The binder covers a stretch of β-sheet on MLP-like protein 328 (MLP328) from Arabidopsis thaliana, along with neighboring helices and a loop, a surface that mixes hydrophobic and acidic side chains. All structures and outcomes here are computed predictions, untested by experiment.

The target sequence is: MATSGTYVTEVPLKGSAEKHYKRWRSENHLFPDAIGHHIQGVTIHDGEWDSHGAIKIWNYTCDGKPEVFKERREIDDENMAVTFRGLEGHVMEQLKVYDVIFQFIQKSPDDIICKITMIWEKQNDDMPEPSNYMKFVKSLAADMDDHVLKA

The starting antibody Fv is: VH: EVQLVQSGAEVKKPGSSVKVSCKASGYEFRLHAIGWVRQAPGQGLEWMGWIIPIFGTASYAQKFQGRVTITADESTTTAYMELSGLTSDDTAVYYCARYGLPRDGMDVWGQGTTVTVSS VL: EIVLTQSPDFQSVTPKEKVTITCRASNSIHKWLHWYQQKPDQPPKLLIKYASQSFSGVPSRFSGSGSGTDFTLTINGLEAEDAGTYYCHQQKTMPYTFGPGTKVDIK

Predicted structure:
């Protein structure tokens, strides 16, 4: 039978929580230029770049393998959190539930935390836990840090 | 070598359906989107829809919604486009095309399939 | 849906001269515009991706520029084999529309 769980981690970042949040919330079109070895492309399937409920398709490389992923996002401006709910793709062959929440929390004037919560359920007991995907999304947050406008 | 090879020309009566096949080879079929584009005689290019083979669903231009079905069969690396309710306005050359990664543009095209709708 | 227009509709050009084709989008498409060349009785071929990036194997005489709503394809030093129809294509918002085409003939 399927096994499920929740991974939580925090990634220390610099600058403004609002600017980091805006990047993840509204500016995914900038990802290929900023972290192109991880993310090669993002396209809109439905909605707009900044729309709650928008559906976007991601082309990325994880563990040296190119993959494709379709998600619907949920926007929570009050908490500066965006949730990517997995719909289709390579990840969904391993997992029947894959929801990733990125929350940006200002700790001091120049220090923030990106809290990443991954809610998951395996397709079946033979599938691995998604620790590789957690490692991957941590690296996206960490590597995007230098590219977010801090002023 | 990356190739898309389409099924042969078809002559159809109004009200019928046509299903065009697009056999892909030379690349990882599951990863690349395949789009369908048609061109009526003497006219420009018209995007109909696309599919990424690993996905269970396709996306369509609104003009064709309800009349077109785009599918992909991973076991045969073949994409299909079926258009129903044909009229003389559907007479065209139908192309399949592969999108480059990360969906850059349509970098490989099939040879085209001529569909003629006549009474 | 995003409407693309092209100018001119038709252009007859002496070999070695410069060809300029414009494409205008009804709404901003940032850089998600591609250019295709279609010769008679052939499928289209990709020339320029993302407004300005040459596709592999495309001669250096072809270049693209622009962003937002205004885009230009330039053929700097037209060759006989360049005769055909040129289409812009946007890939920002579905349906991914094409421009109406610009036919280029050799004089």
């Amino acid at each position: 039978m399927a096994t499920s769980g929740t991974y939580v981690t925090e990634v220390p970042l610099k600058g403004s929580a609002e600017k980091h949040y805006k990047r993840w919330r509204s500016e995914n079109h900038l990802f290929p230029d900023a972290i192109g070895h991880h993310i090669q492309g993002v396209t809109i399937h439905d909605g707009e770049w900044d729309s709650h409920g928008a559906i976007k398709i991601w082309n990325y490389t994880c563990d040296g393998k190119p993959e494709v992923f379709k998600e619907r996002r949920e926007i929570d401006d009050e908490n500066m959190a965006v949730t990517f709910r997995g719909l289709e793709g390579h990840v969904m062959e391993q997992l029947k539930v894959y929801d990733v929440i990125f929350q940006f929390i200002q700790k001091s004037p120049d220090d923030i935390i990106c809290k990443i919560t991954m809610i998951w359920e395996k397709q079946n007991d033979d599938m691995p836990e998604p620790s590789n995907y957690m490692k991957f999304v941590k690296s996206l947050a960490a590597d995007m840090d230098d590219h977010v406008l801090k002023a | 070598e990356v190739q898309l090879v389409q099924s042969g020309a078809e002559v159809k009566k109004p009200g019928s359906s046509v299903k065009v096949s697009c056999k892909a080879s030379g690349y990882e079929f599951r990863l690349h989107a395949i789009g369908w584009v048609r061109q009526a005689p003497g006219q420009g290019l018209e995007w109909m829809g696309w599919i990424i083979p690993i996905f269970g669903t396709a996306s369509y231009a609104q003009k064709f919604q309800g009349r077109v079905t785009i599918t992909a069969d991973e076991s045969t690396t073949t994409a299909y486009m079926e258009l129903s309710g044909l009229t003389s306005d559907d007479t065209a050359v139908y192309y399949c095309a592969r999108y480059g990664l990360p969906r850059d543009g349509m970098d490989v095209w099939g040879q085209g399939t001529t569909v003629t709708v006549s009474s | 849906e995003i409407v693309l227009t092209q100018s001119p509709d038709f252009q007859s050009v002496t070999p070695k001269e410069k060809v300029t084709i414009t494409c205008r989008a009804s709404n901003s498409i940032h850089k998600w515009l591609h250019w295709y060349q279609q010769k008679p009785d052939q499928p289209p071929k990709l020339l320029i991706k993302y407004a300005s990036q040459s596709f592999s194997g495309v001669p250096s005489r072809f270049s693209g520029s622009g962003s937002g709503t205004d885009f230009t394809l330039t053929i700097n030093g037209l060759e006989a084999e360049d005769a055909g129809t040129y289409y812009c294509h946007q890939q920002k918002t579905m349906p991914y529309t094409f421009g109406p085409g610009t036919k280029v003939d050799i004089k």

Binder residues carry H: or L: for the heavy or light chain, and target residues have no prefix. Numbering is sequential along each chain. Each trial mutates the running best and is compared with it.

Would dropping L:K31Y with L:T93H from the panel mean missing a better binder? No, predicted binding declines, and the start remains the running best. L:K31 forms a salt bridge with D33, whereas the tyrosine only grazes H29. L:H93 brushes G47 and E48, where threonine had no steady contact, and some heavy-chain contacts disappear. The lost charge pair is a plausible cause.

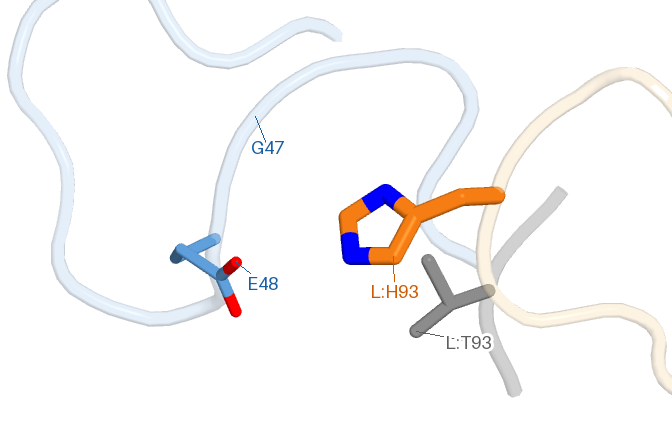
L:T93H is shown near G47 and E48, with the old side chain gray, the new one orange and target residues blue. Throughout, dashed lines are the polar contacts of just the one model drawn; the text goes by what most predictions agree on, which may be fewer bonds.

What is the verdict on H:S59N with L:T93Q? Indifferent: predicted binding hardly changes, and neither is kept. Asparagine hydrogen-bonds to H45 as serine did, and glutamine merely skims E48. Hydrogen bonds from H:G56 to E88 and L:Y96 to I44 vanish without evident net cost.

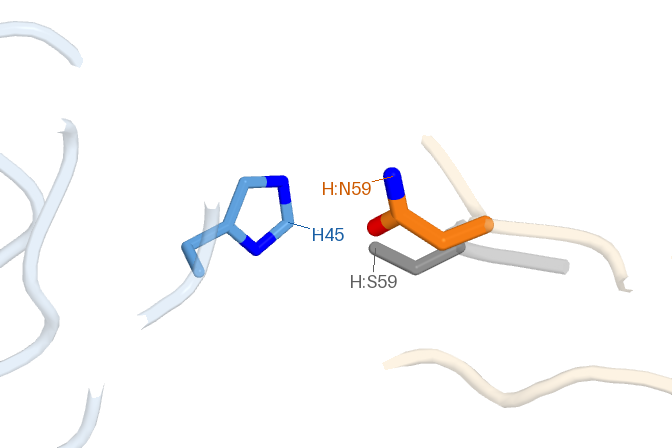
H:S59N is shown beside H45.

Is H:F55L with H:S59N harmful or helpful to the complex? Very harmful in the prediction, so the pair is discarded. H:F55 lies against I57, V68, K70, E88 and G89, but the mutant cannot be placed reliably. Since H:S59N was tolerated in the previous trial, suspicion falls on leucine, which probably cannot cover this patch as a broad ring does.

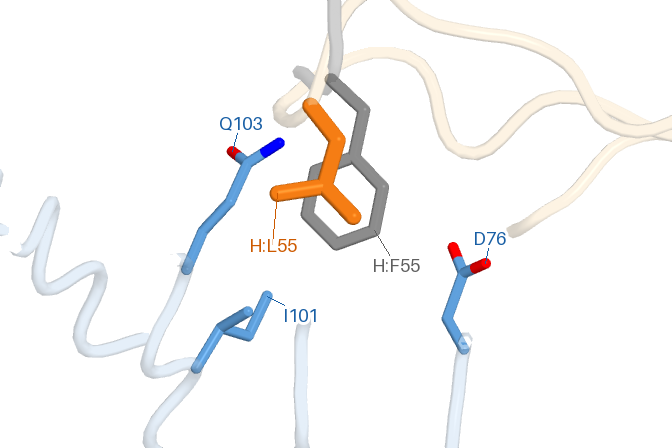
H:F55L is shown with D76, I101 and Q103, the old binder laid onto the new pose.

Would L:W32F with L:T93R be worth keeping? Yes, predicted binding improves, making this the running best. The smaller ring at L:32 retains W49 but releases H29, while L:R93 adds a salt bridge to E48. Pairing with that acidic loop residue likely helps, though the two mutations are not tested separately.

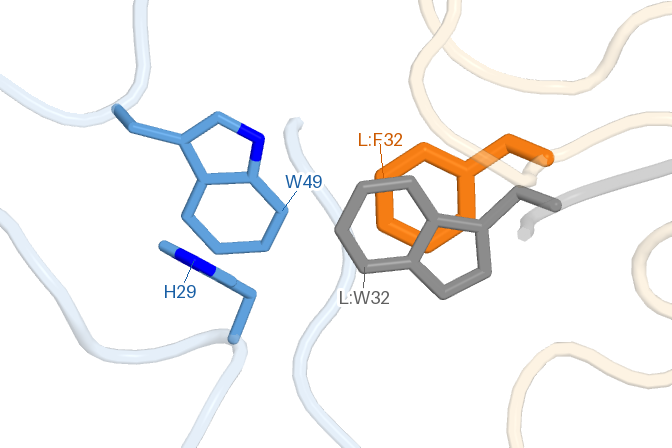
L:W32F is shown with H29 and W49.

Does H:F55K with H:R103M render the binder less effective? Yes, far less by prediction, and both are rejected. H:F55 had its broad patch, and H:R103 rested on V42 and T43 while hydrogen-bonding to the V42 backbone. No trustworthy pose remains. This again suggests that the ring matters, although losing arginine may contribute.

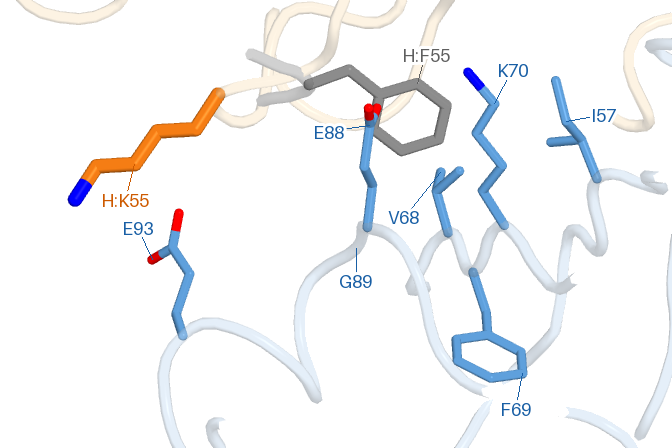
H:F55K is shown among I57, V68, F69, K70, E88, G89 and E93.

Would leaving out H:R30K mean missing a better binder? No, drop it: predicted binding falls sharply. H:R30 forms a salt bridge with E93, and with lysine the pose becomes uncertain. Because charge is preserved and nothing else is mutated, arginine's reach or its forked, hydrogen-bonding tip seems to be needed.

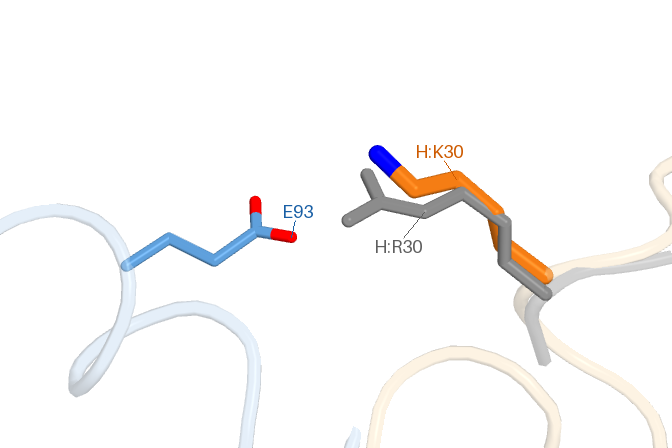
H:R30K is shown beside E93.

What is the verdict on L:Y50I with L:R93T? Strongly unfavorable: modelled binding is much weaker, with no dependable pose, and the running best stands. Threonine gives up the E48 salt bridge, while L:Y50 had no steady contact to lose. The start bound in the model with L:T93, so the contacts do not fully explain so large a fall.

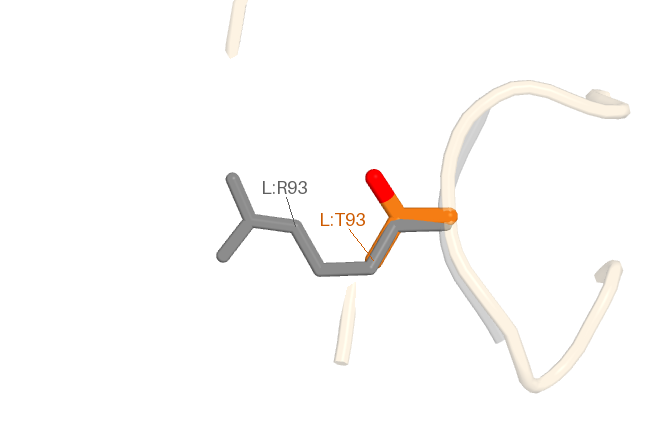
L:R93T is shown with the old binder laid onto the new pose and no target residue close enough to draw.

Does H:P102D with H:R103K harm or help the complex? It helps greatly in the prediction and becomes the running best. Proline touched Q40, G41 and N59; aspartate keeps only Q40. Lysine leaves arginine's place at V42 and T43 to lie against P32 and make a backbone-to-backbone hydrogen bond with Q40. Elsewhere H:D104 bonds to N59 and L:H30 engages H29 and D33. H:E74 no longer sits near the like-charged E93, although H:T57 and L:M94 loosen their holds on E88 and H45. The gain may come from a resettling of the whole interface.

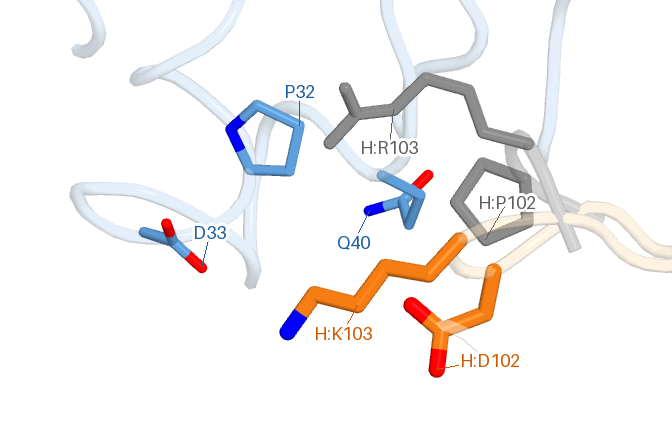
H:P102D and H:R103K are shown with P32, D33 and Q40, the old binder laid onto the new pose.

If H:I54D and L:M94L were adopted, would they be worth keeping? No, computed binding declines steeply and the pose is unresolved. H:I54 rested against H90 and E93, whereas L:M94 only brushed I44 and H45. Replacing a hydrophobic side chain with an acid beside E93 is the likelier problem.

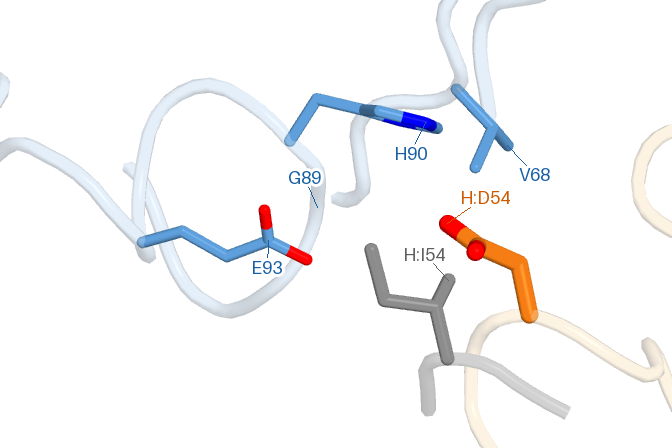
H:I54D is shown with V68, G89, H90 and E93.

Does H:T57H with L:M94V make the binder less effective? Yes, predicted binding weakens, so neither is carried forward. Both positions turn glancing contacts into firmer ones: histidine hydrogen-bonds to E88 and valine meets H45. H:L31 and H:W50 also gain contacts. However, H:I52 loses V68, H:I54 loses E93 and H:K103 loses P32, which may outweigh the gains.

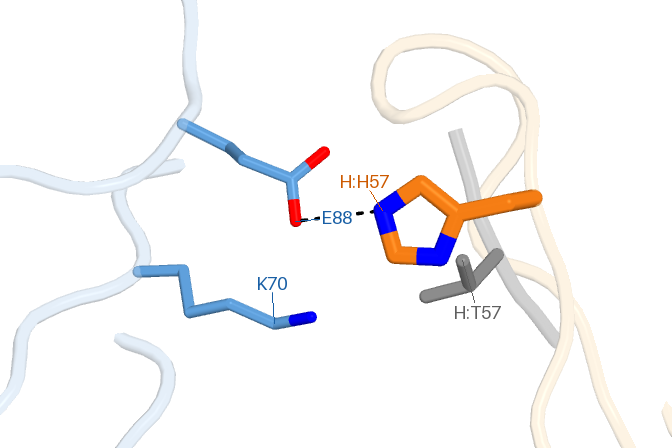
H:T57H is shown with K70 and E88.

Would dropping L:K92S with L:M94I mean missing a better binder? Yes, it is predicted to bind better and becomes the running best. L:K92 leaned on W49; serine hydrogen-bonds to it and, through its backbone, to T43 and I44. L:I94 settles against H45 and also pairs with the I44 backbone. L:Q91 gains a backbone bond to T43 and H:T57 regains E88, though L:H30 lets go of D33. The new side chains plausibly let this loop fit closely along the target strand.

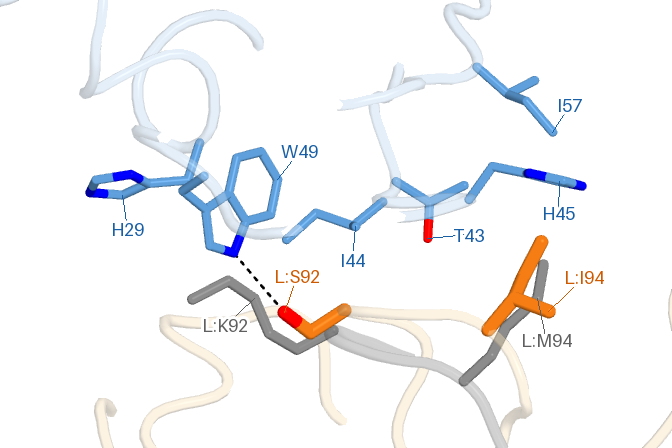
L:K92S and L:M94I are shown with H29, T43, I44, H45, W49 and I57.

What is the verdict on L:K31H? Very unfavorable: predicted binding is far weaker, and lysine stays. Its salt bridge with D33 gives way to a complex with no reliable placement. Histidine is shorter and mostly neutral, so this result, like the earlier tyrosine, suggests that D33 needs a positive partner.

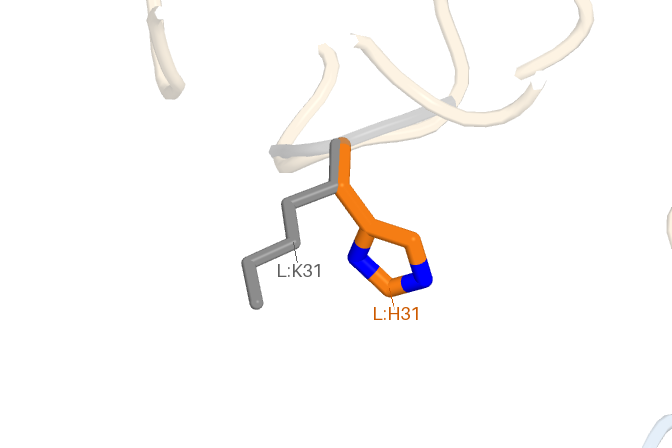
L:K31H is shown with the old binder laid onto the new pose and no target residue within drawing range.

Is H:L31V with H:S59D harmful or helpful? Helpful by prediction, giving the next running best. Leucine touched P66 and E67, while the compact valine nestles against E67, V68 and H90. Aspartate preserves serine's hydrogen bond to H45. Either better packing or a charged partner for that histidine could account for the gain.

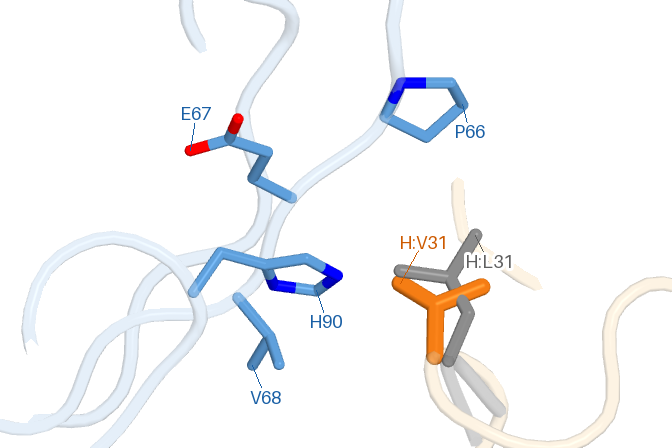
H:L31V is shown with P66, E67, V68 and H90.

Would H:L101T with L:H30S be worth adopting? No, modelled binding declines. Threonine gives up leucine's packing against P66 and only grazes Q40 and N59. Serine keeps H29 but loses W49. Although L:F32 and L:Y50 reach P32, H:V31 loses its packing. Both replacements may be too small for their sites.

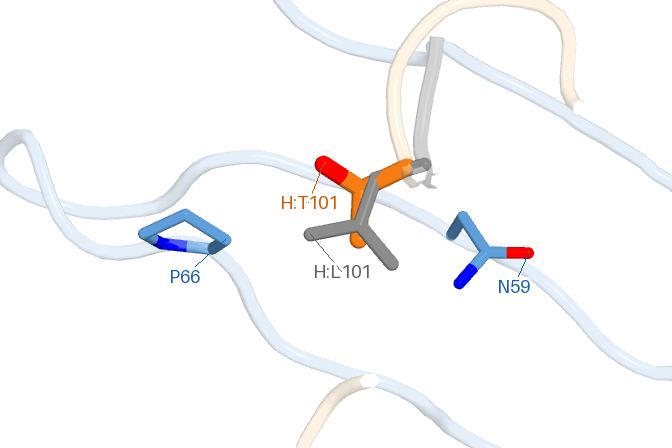
H:L101T is shown with N59 and P66.

Does H:L101N with L:F32Y render the binder less effective? Yes, far less in the prediction, and both are rejected. Asparagine still touches P66, and tyrosine keeps H29 and W49 while adding hydrogen bonds to the H29 and V42 backbones. Other contacts shift both ways, with H:V31 losing E67 and V68 and H:F55 losing F69. Burying polar groups may be costly, but the contacts do not explain the size of the drop.

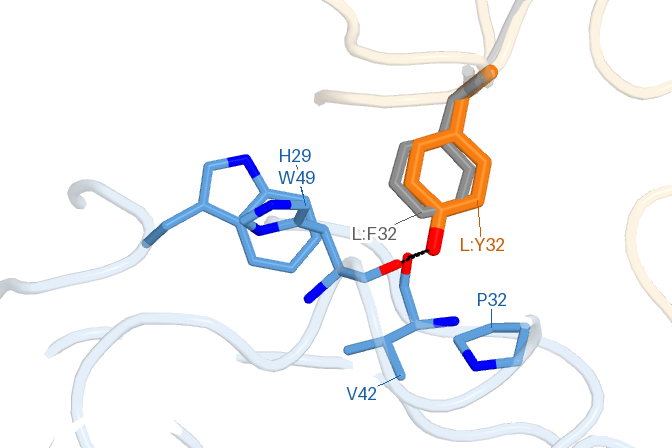
L:F32Y is shown with H29, P32, V42 and W49.

The best design overall carries H:L31V, H:S59D, H:P102D, H:R103K, L:W32F, L:K92S, L:T93R and L:M94I. It is predicted to bind far better than the start, with a confidently modelled interface.

Its sequence is: VH: EVQLVQSGAEVKKPGSSVKVSCKASGYEFRVHAIGWVRQAPGQGLEWMGWIIPIFGTADYAQKFQGRVTITADESTTTAYMELSGLTSDDTAVYYCARYGLDKDGMDVWGQGTTVTVSS VL: EIVLTQSPDFQSVTPKEKVTITCRASNSIHKFLHWYQQKPDQPPKLLIKYASQSFSGVPSRFSGSGSGTDFTLTINGLEAEDAGTYYCHQQSRIPYTFGPGTKVDIK

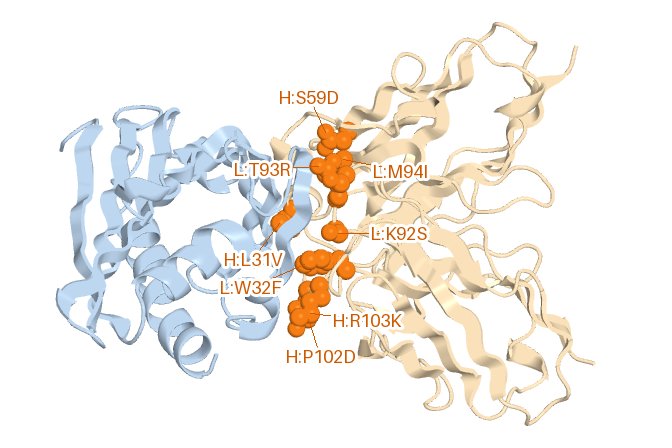
The final complex is shown with the target pale blue, the binder pale orange and side chains that differ from the start as orange spheres.

The predictions favor a binder that covers the sheet with hydrophobic side chains and meets the surrounding acids with positive ones. The aromatic H:F55 and aliphatic H:I52 cover I57 and V68, with H:V31 and H:I54 against H90, H:L101 on P66 and L:F32 against H29 and W49. The charge pairs are H:R30 with E93, L:K31 with D33 and L:R93 with E48, and single mutations support the first two.

Paired mutations favor serine at L:92 with isoleucine at L:94 for backbone bonding along T43 and I44, aspartate at H:102 with lysine at H:103 near Q40, and a small hydrogen-bonding residue at H:59 facing H45. The predictions argue against removing the H:F55 ring, swapping H:R30 even for lysine, or neutralizing L:31. More tentatively, they disfavor an acid at H:54, small polar residues at H:101, and new hydrogen bonds that come at the expense of packing around V68.